Client: The target is rubrerythrin from Tissierellia: MQEILDGILHAIEDEIQSQKHYQILSEKADDPKVKKFFQQLKIDEENHEKSLRTRYEAFKKLSKANIKKVGDESKDN

The starting antibody Fv is: VH: EVQLQQSGAELVKAGASVKLSCPASGLDATSGEAHWVKQRPEQGLEWIGRIYLPNLKTKFDPKFQGKATITADTSSNTAYLQLSSLTSEDTAVYYCARGSEGIMDYWGQGTTLTVSS VL: DIQMTQSSSSFSVSLGDRVTITCKATEDIKSQLAWYQQKPGSAPRLLISGANELATGVPSRFSGSGSGKDYTLSITSLQTEDVATYYCQQYLLPPYTFGGGTKLEIK

Predicted starting complex, target first:
Amino acid sequence: MQEILDGILHAIEDEIQSQKHYQILSEKADDPKVKKFFQQLKIDEENHEKSLRTRYEAFKKLSKANIKKVGDESKDN
Amino acid sequence: EVQLQQSGAELVKAGASVKLSCPASGLDATSGEAHWVKQRPEQGLEWIGRIYLPNLKTKFDPKFQGKATITADTSSNTAYLQLSSLTSEDTAVYYCARGSEGIMDYWGQGTTLTVSS
Amino acid sequence: DIQMTQSSSSFSVSLGDRVTITCKATEDIKSQLAWYQQKPGSAPRLLISGANELATGVPSRFSGSGSGKDYTLSITSLQTEDVATYYCQQYLLPPYTFGGGTKLEIK
């Protein structure tokens, strides 16, 4: 579970870096069509980040629920 | 018990290179991240970079790219920081830290580096 | 890069005080914020992660709060062992930048 959580967070880091890079490229582009292309790439990466965060929170909840379940079983014994 | 036992103090001439080590015990050698943090005298903490131990990929603060190299040897559970082209600005205490999710749960005692002219 | 600002570099405090240390990020860091305590001659120690989750072994008089760009560390009923420098750090995005630190000193 921990390696999965780390992996998702590292993927999120990469998505954020891509967003910042595409923003820079869109600002440097002269052609309005090229500008819009990089702006769309940034939006796509923002959506990827959102999906990854949803998965991270779901797996983080599972990790916390597993810890609590083990604790409750120890108490019953 | 988790222990990060950093290598001893270094006195090194300007222009040279140095390699600091951070052997760990009580932690999985292939899990989580190792970080290096710089603290100059009477100054705050500066994050240098990290290595992700499962795949050995690194990330650095841009200020340290070309200055710092981070490696790890999983067989000895040791992370390394190499600093090149040393100047007086590199005189500092260097901490290693271990953890997961970007969080630094365990810290070494620090290694003092003094760069002489 | 995300910058972290701790507006106060030092506080003079008395034992038993409630102390609040602030930390501001230049962008939303989504509560990926840690607090570290450092005593002279020692390595930093993790106090809080996720803005408000106490690390193992940290006394309950420490607490963290905040979201977005604005975060606080609170110490209730200050004790002598709490005299230290406190750093915030964001871990949303490399470089995982630290704040400048806030030093607590006894009056």
């Amino acid at each position: 579970m921990q390696e999965i959580l780390d992996g998702i967070l590292h993927a999120i880091e990469d998505e954020i870096q891509s967003q910042k890079h595409y923003q820079i490229l869109s600002e440097k582009a002269d052609d309005p069509k090229v500008k819009k292309f990089f702006q769309q790439l940034k939006i796509d990466e923002e959506n990827h980040e959102k999906s990854l965060r949803t998965r991270y929170e779901a797996f983080k909840k599972l990790s916390k629920a597993n810890i609590k379940k083990v604790g409750d079983e120890s108490k019953d014994n | 018990e988790v222990q990060l036992q950093q290598s001893g103090a270094e006195l090194v001439k300007a222009g040279a290179s140095v390699k600091l080590s951070c052997p760990a015990s009580g932690l999985d050698a292939t899990s989580g991240e190792a970080h290096w943090v710089k603290q100059r005298p009477e100054q705050g903490l500066e994050w240098i970079g990290r290595i992700y131990l499962p795949n050995l990929k690194t990330k650095f603060d841009p200020k340290f790219q070309g200055k710092a190299t981070i490696t790890a040897d999983t067989s000895s559970n040791t992370a390394y920081l190499q600093l090149s082209s040393l100047t007086s600005e590199d005189t500092a205490v260097y901490y290693c830290a271990r953890g997961s999710e970007g969080i630094m749960d365990y810290w070494g005692q620090g290694t003092t580096l003094t760069v002489s002219s | 890069d995300i910058q972290m600002t701790q507006s106060s570099s030092s506080f003079s405090v008395s034992l038993g005080d409630r102390v609040t240390i602030t930390c501001k990020a230049t962008e939303d860091i989504k509560s990926q914020l840690a607090w570290y305590q450092q005593k002279p001659g020692s390595a930093p120690r993790l106090l809080i992660s996720g803005a408000n989750e106490l690390a193992t072994g940290v006394p309950s008089r420490f607490s963290g709060s905040g979201s977005g760009k604005d975060y606080t560390l609170s110490i209730t009923s200050l004790q002598t062992e709490d005299v230290a420098t406190y750093y915030c750090q964001q871990y949303l995005l490399p470089p995982y930048t630290f704040g400048g630190g806030t030093k607590l000193e006894i009056k």

Consultant: All structures and binding changes here are computational predictions, unconfirmed by measurement.

Client: Numbering each chain sequentially, the first step is VH Ala34 to Gly, in CDR-H1. What happens?

Consultant: It is predicted to be helpful, and this design becomes the reference for comparison. Neither residue keeps a steady contact with the target, so the contacts don't explain the gain. Removing the methyl group might let the loop settle differently.

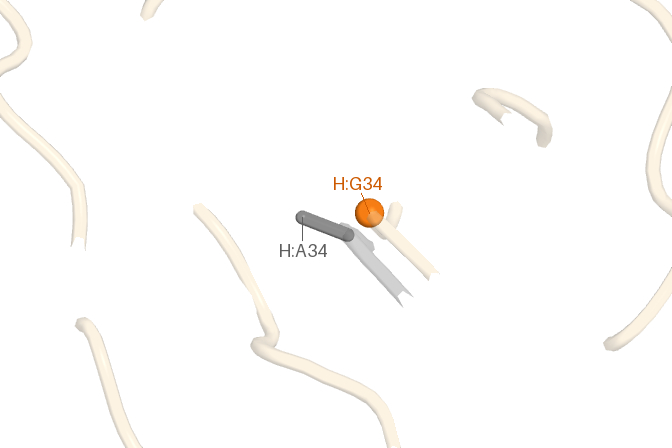
VH Ala34 to Gly, with old in gray and new in orange; target residues, blue in close-ups, are too distant to appear here. Here and below, any dashes link polar atoms that lie close in one sampled model; the description keeps to bonds found in a majority of the models.

Client: What about VL Ala51 to Asp, in CDR-L2?

Consultant: Predicted binding is greatly reduced, so Ala51 stays. Neither residue engages the target steadily, but contacts change elsewhere. VL Glu27 loses its salt bridge to target Lys20, and VL Leu92 and Leu93 lose their packing against target Ile16 and Lys20, respectively, although VH Arg50 gains a hydrogen bond to target His10. The added charge may disturb how VL sits.

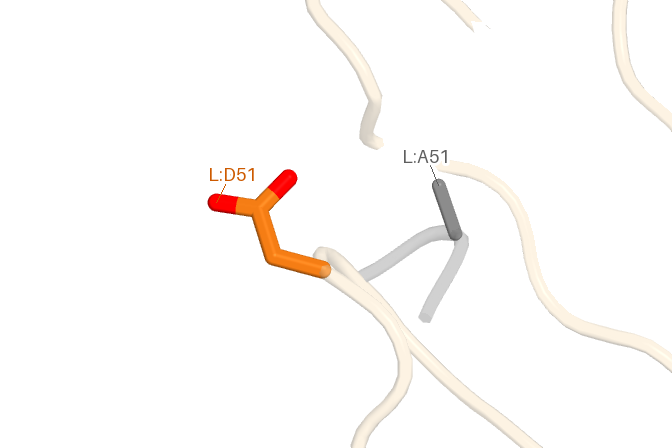
VL Ala51 to Asp, with the old binder overlaid on the new pose and no target residue near enough to show.

Client: And VL Glu27 to Arg, in CDR-L1?

Consultant: It underperforms badly in silico and is dropped. Glu27 forms a salt bridge with target Lys20, and arginine would put a positive charge opposite that lysine. Repulsion is a plausible cause, but the variant cannot be placed reliably on the target, so its contacts are unknown.

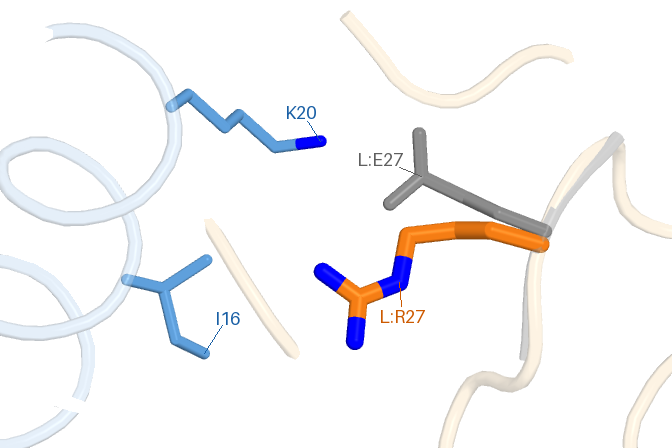
VL Glu27 to Arg, overlaid on the earlier design's pose beside target Ile16 and Lys20.

Client: How does VH Ser100 to Ala, in CDR-H3, fare?

Consultant: It is predicted to be harmful, and the reference stands. Serine rests against target Gln2, whereas alanine meets target Asn66, far along the chain, in a different binding pose. The small polar side chain may help favor the original arrangement.

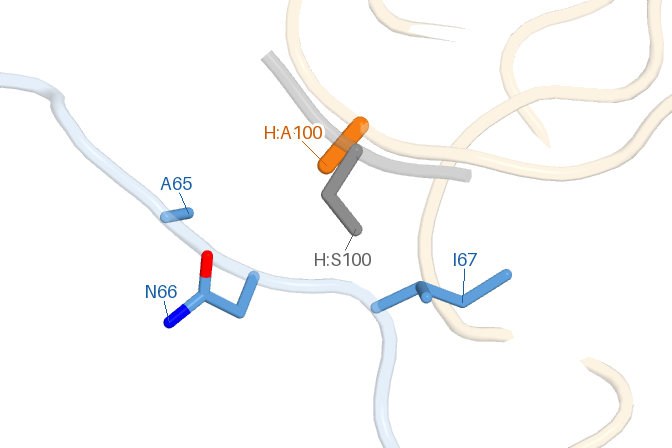
VH Ser100 to Ala near target Ala65, Asn66 and Ile67, with the old binder overlaid on the new pose.

Client: The next step is VH Pro54 to Lys, in CDR-H2.

Consultant: Predicted binding is sharply reduced, so Pro54 is kept. Proline lies against target Glu3. Lysine might seem a natural partner for that acid, yet no dependable pose emerges for the variant. Perhaps the loop needs proline's rigid backbone more than an opposite charge.

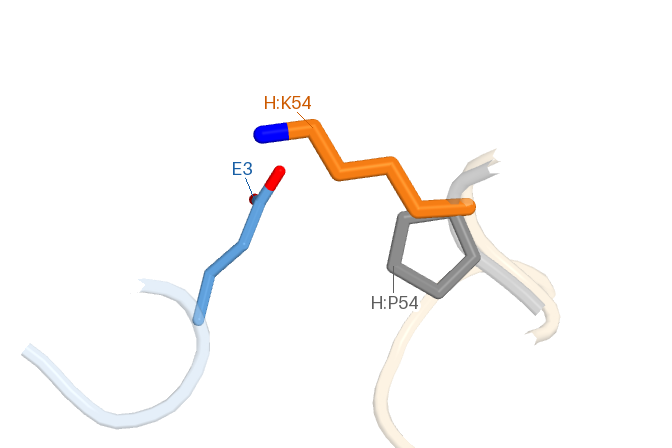
VH Pro54 to Lys, overlaid on the earlier design's pose beside target Glu3.

Client: What does VH Gly102 to Leu do in CDR-H3?

Consultant: It outperforms the reference by a wide margin in silico and replaces it, carrying VH Gly34 along. Glycine has no steady target contact, while leucine packs against target Leu9, probably covering hydrophobic helix surface that glycine leaves open. Elsewhere, VH Tyr52 gains a hydrogen bond to target Asp6, VL Lys30 forms a salt bridge with target Glu49, and VL Tyr96 settles against target Glu13.

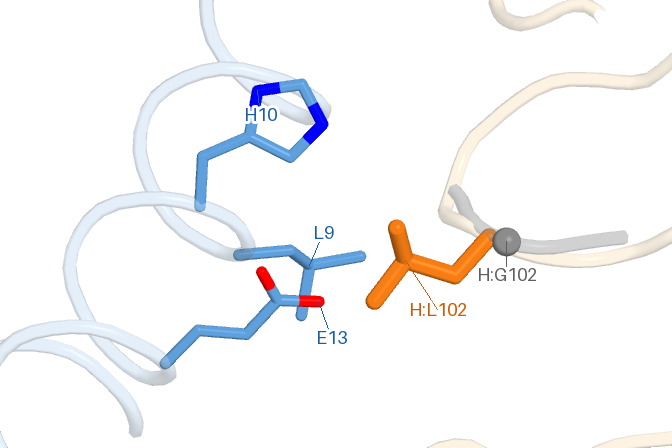
VH Gly102 to Leu, with target Leu9, His10 and Glu13.

Client: And VH Leu102 to Asn, at the same position?

Consultant: That underperforms in silico, so leucine stays. Asparagine trades the packing against target Leu9 for hydrogen bonds to target His10 and Glu13. The recently gained VH Tyr52 hydrogen bond and VL Lys30 salt bridge also disappear. Polar groups must shed water to pair up, so the new bonds may be worth less than the hydrophobic contact.

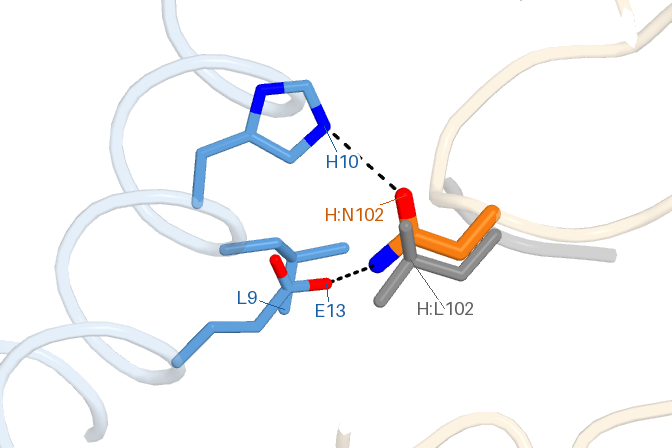
VH Leu102 to Asn, with target Leu9, His10 and Glu13.

Client: What about its CDR-H3 neighbor, VH Glu101 to Arg?

Consultant: The mutation is predicted to be harmful and is not kept. Glutamate forms a salt bridge with target Lys60 and hydrogen bonds with target Gln2 and Tyr56. Arginine retains the Gln2 bond, the backbone bond to target Asp6 and the packing against target Leu5 and Leu9, but loses Tyr56 and Lys60. That suggests the acidic tip matters. CDR-H2 also loses contacts with target Glu3 and Asp6, while VH Ser31 picks up Glu3.

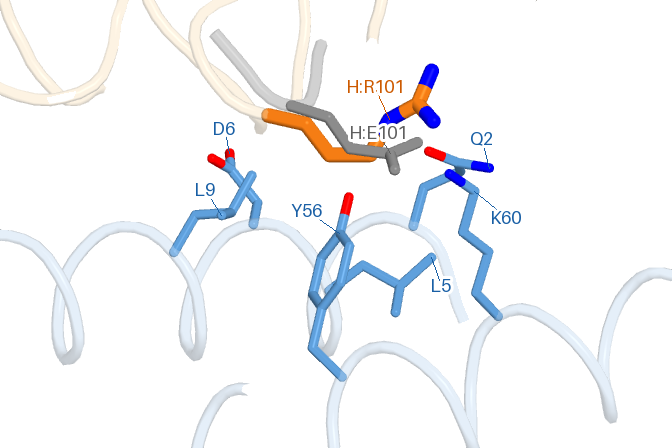
VH Glu101 to Arg, among target Gln2, Leu5, Asp6, Leu9, Tyr56 and Lys60.

Client: Over in CDR-L3, how does VL Leu92 to Tyr do?

Consultant: Predicted binding is essentially unchanged, and the reference keeps leucine. Both side chains lean on target Ile16, so the aromatic ring seems an adequate substitute there. Neighboring VL Leu93 loses its contact with target Glu13, with no evident net cost.

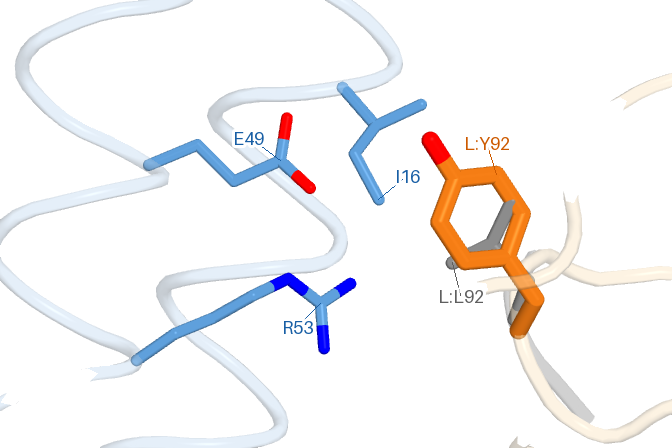
VL Leu92 to Tyr, with target Ile16, Glu49 and Arg53.

Client: Back in CDR-H3, what comes of VH Leu102 to Val?

Consultant: Predicted binding is reduced, so Leu102 remains. Valine only grazes target His10 and Glu13, and the packing against target Leu9 is gone. VH Glu33 and Arg50 gain contacts with His10, but VH Tyr52 loses its hydrogen bond to target Asp6. Though hydrophobic, valine is probably too short to reach Leu9.

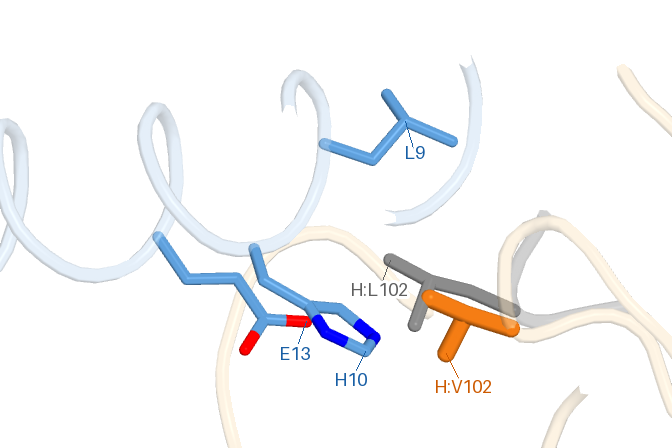
VH Leu102 to Val, with target Leu9, His10 and Glu13.

Client: And VL Leu92 to Asp, in CDR-L3?

Consultant: It is predicted to be very harmful and is discarded. Aspartate gives up the packing against target Ile16 and merely brushes target Arg53, without a salt bridge. Across the interface, VH Tyr52 and Pro54 lose hold of target Asp6 and Glu3, respectively. A short, charged side chain appears ill suited to covering Ile16, as leucine and tyrosine do.

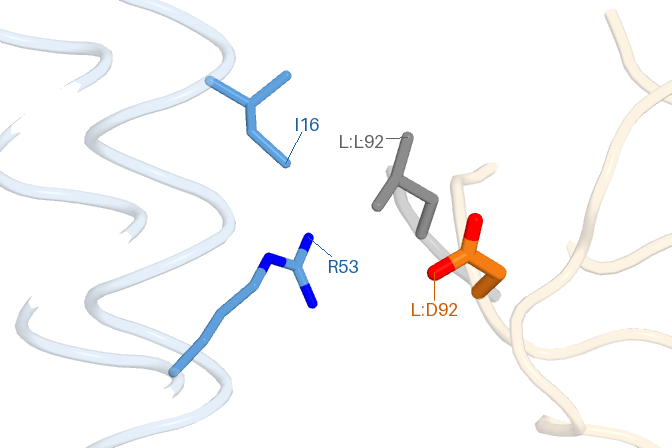
VL Leu92 to Asp, with target Ile16 and Arg53.

Client: What happens with VH Leu102 to Phe, in CDR-H3?

Consultant: It underperforms the reference in silico and is set aside. The ring reaches target Leu9, as leucine does, and also target His10 and Glu13. However, VH Glu101 loses its packing against target Leu5 and sits near the like charge of target Asp6. The VH Tyr52 hydrogen bond and VH Pro54 packing go too. The extra bulk may push neighboring residues out of place.

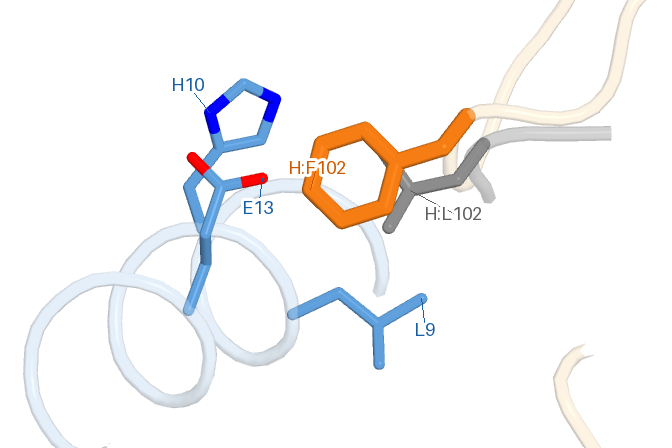
VH Leu102 to Phe, with target Leu9, His10 and Glu13.

Client: How about VH Glu33 to Met, in CDR-H1?

Consultant: Predicted binding is greatly reduced, so Glu33 stays. Glutamate sits near the like charge of target Asp6 but hydrogen bonds to target His10. Methionine removes both the charge and the bond, scarcely reaching His10, and CDR-H2 loses contacts with target Glu3 and Asp6. The hydrogen bond, and the positioning it may support, apparently outweighs any repulsion.

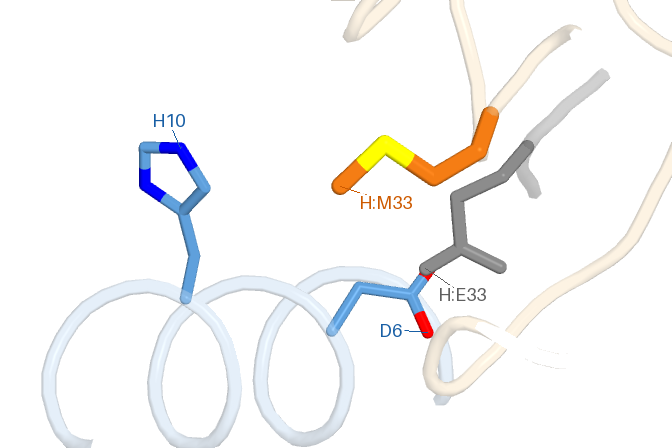
VH Glu33 to Met, with target Asp6 and His10.

Client: Beside it in the loop, what does VH Gly32 to His do?

Consultant: It is predicted to be harmless, but brings no clear gain and is not carried forward. Glycine skims target Asp6, and histidine makes only glancing contact with target Gln2, Glu3 and Asp6. VH Thr30 and Leu102 gain some packing, while VL Lys30 loses its packing against target Arg53. The position seems peripheral, with room to spare.

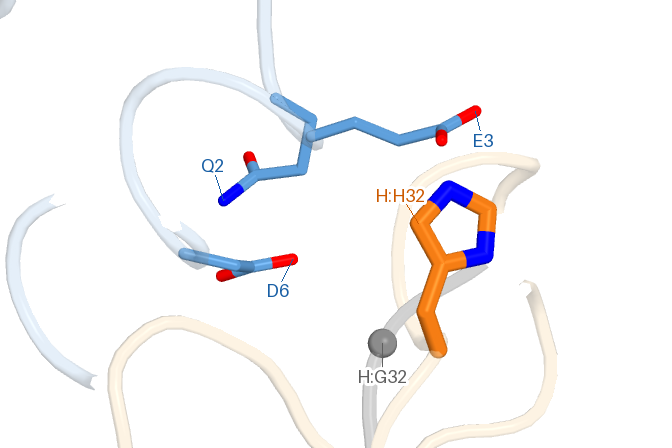
VH Gly32 to His, with target Gln2, Glu3 and Asp6.

Client: And VL Leu92 to Met, in CDR-L3?

Consultant: Predicted binding is about the same, leaving the reference in place. Methionine lies against target Ile16 just as leucine does, and other contacts are unchanged. This fits a site that needs nonpolar surface but accepts several shapes.

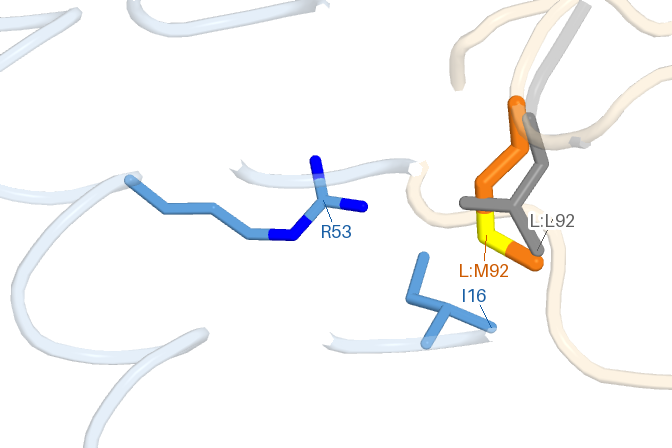
VL Leu92 to Met, with target Ile16 and Arg53.

Client: Which design is best overall?

Consultant: The one combining VH Ala34 to Gly with VH Gly102 to Leu. It far outperforms the starting design in silico, and its interface is predicted with confidence.

Its sequence is: VH: EVQLQQSGAELVKAGASVKLSCPASGLDATSGEGHWVKQRPEQGLEWIGRIYLPNLKTKFDPKFQGKATITADTSSNTAYLQLSSLTSEDTAVYYCARGSELIMDYWGQGTTLTVSS VL: DIQMTQSSSSFSVSLGDRVTITCKATEDIKSQLAWYQQKPGSAPRLLISGANELATGVPSRFSGSGSGKDYTLSITSLQTEDVATYYCQQYLLPPYTFGGGTKLEIK

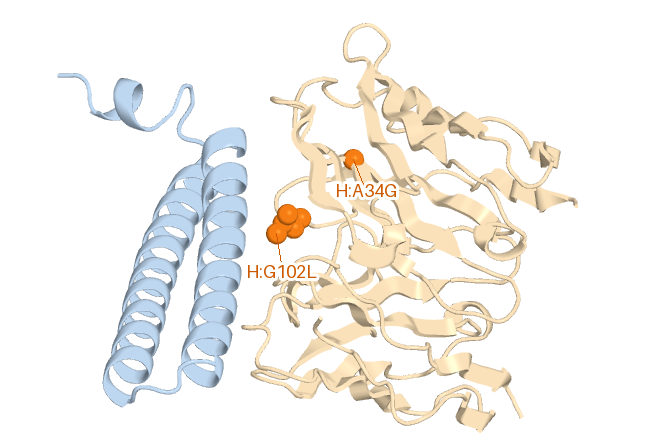
The whole final complex, with the target pale blue, the binder pale orange and the mutated positions VH Gly34 and Leu102 as orange spheres.

Client: So what does this target want from a binder?

Consultant: The predictions favor well-fitted nonpolar contacts on its helices, surrounded by matched polar partners. At VH 102 they favor leucine against target Leu9 over glycine, shorter valine, polar asparagine or bulkier phenylalanine. VL 92 is more forgiving: leucine, methionine or tyrosine can cover target Ile16, alongside VL Leu93.

Among charged residues, they favor VH Glu101 facing target Lys60 and Tyr56, VH Glu33 facing target His10, and VL Glu27 facing target Lys20. VH Arg50 and Lys59 pair with target Glu13 and Asp14 in the model, and VH Tyr52 lies against target Asp6 and His10, though no step tests those positions.

The predictions also favor VH Gly34, Pro54 and Ser100, possibly for loop shape. They argue against aspartate at VL 51 or 92, against turning the paired glutamates into arginines, and against removing an apparent charge clash at the cost of a hydrogen bond.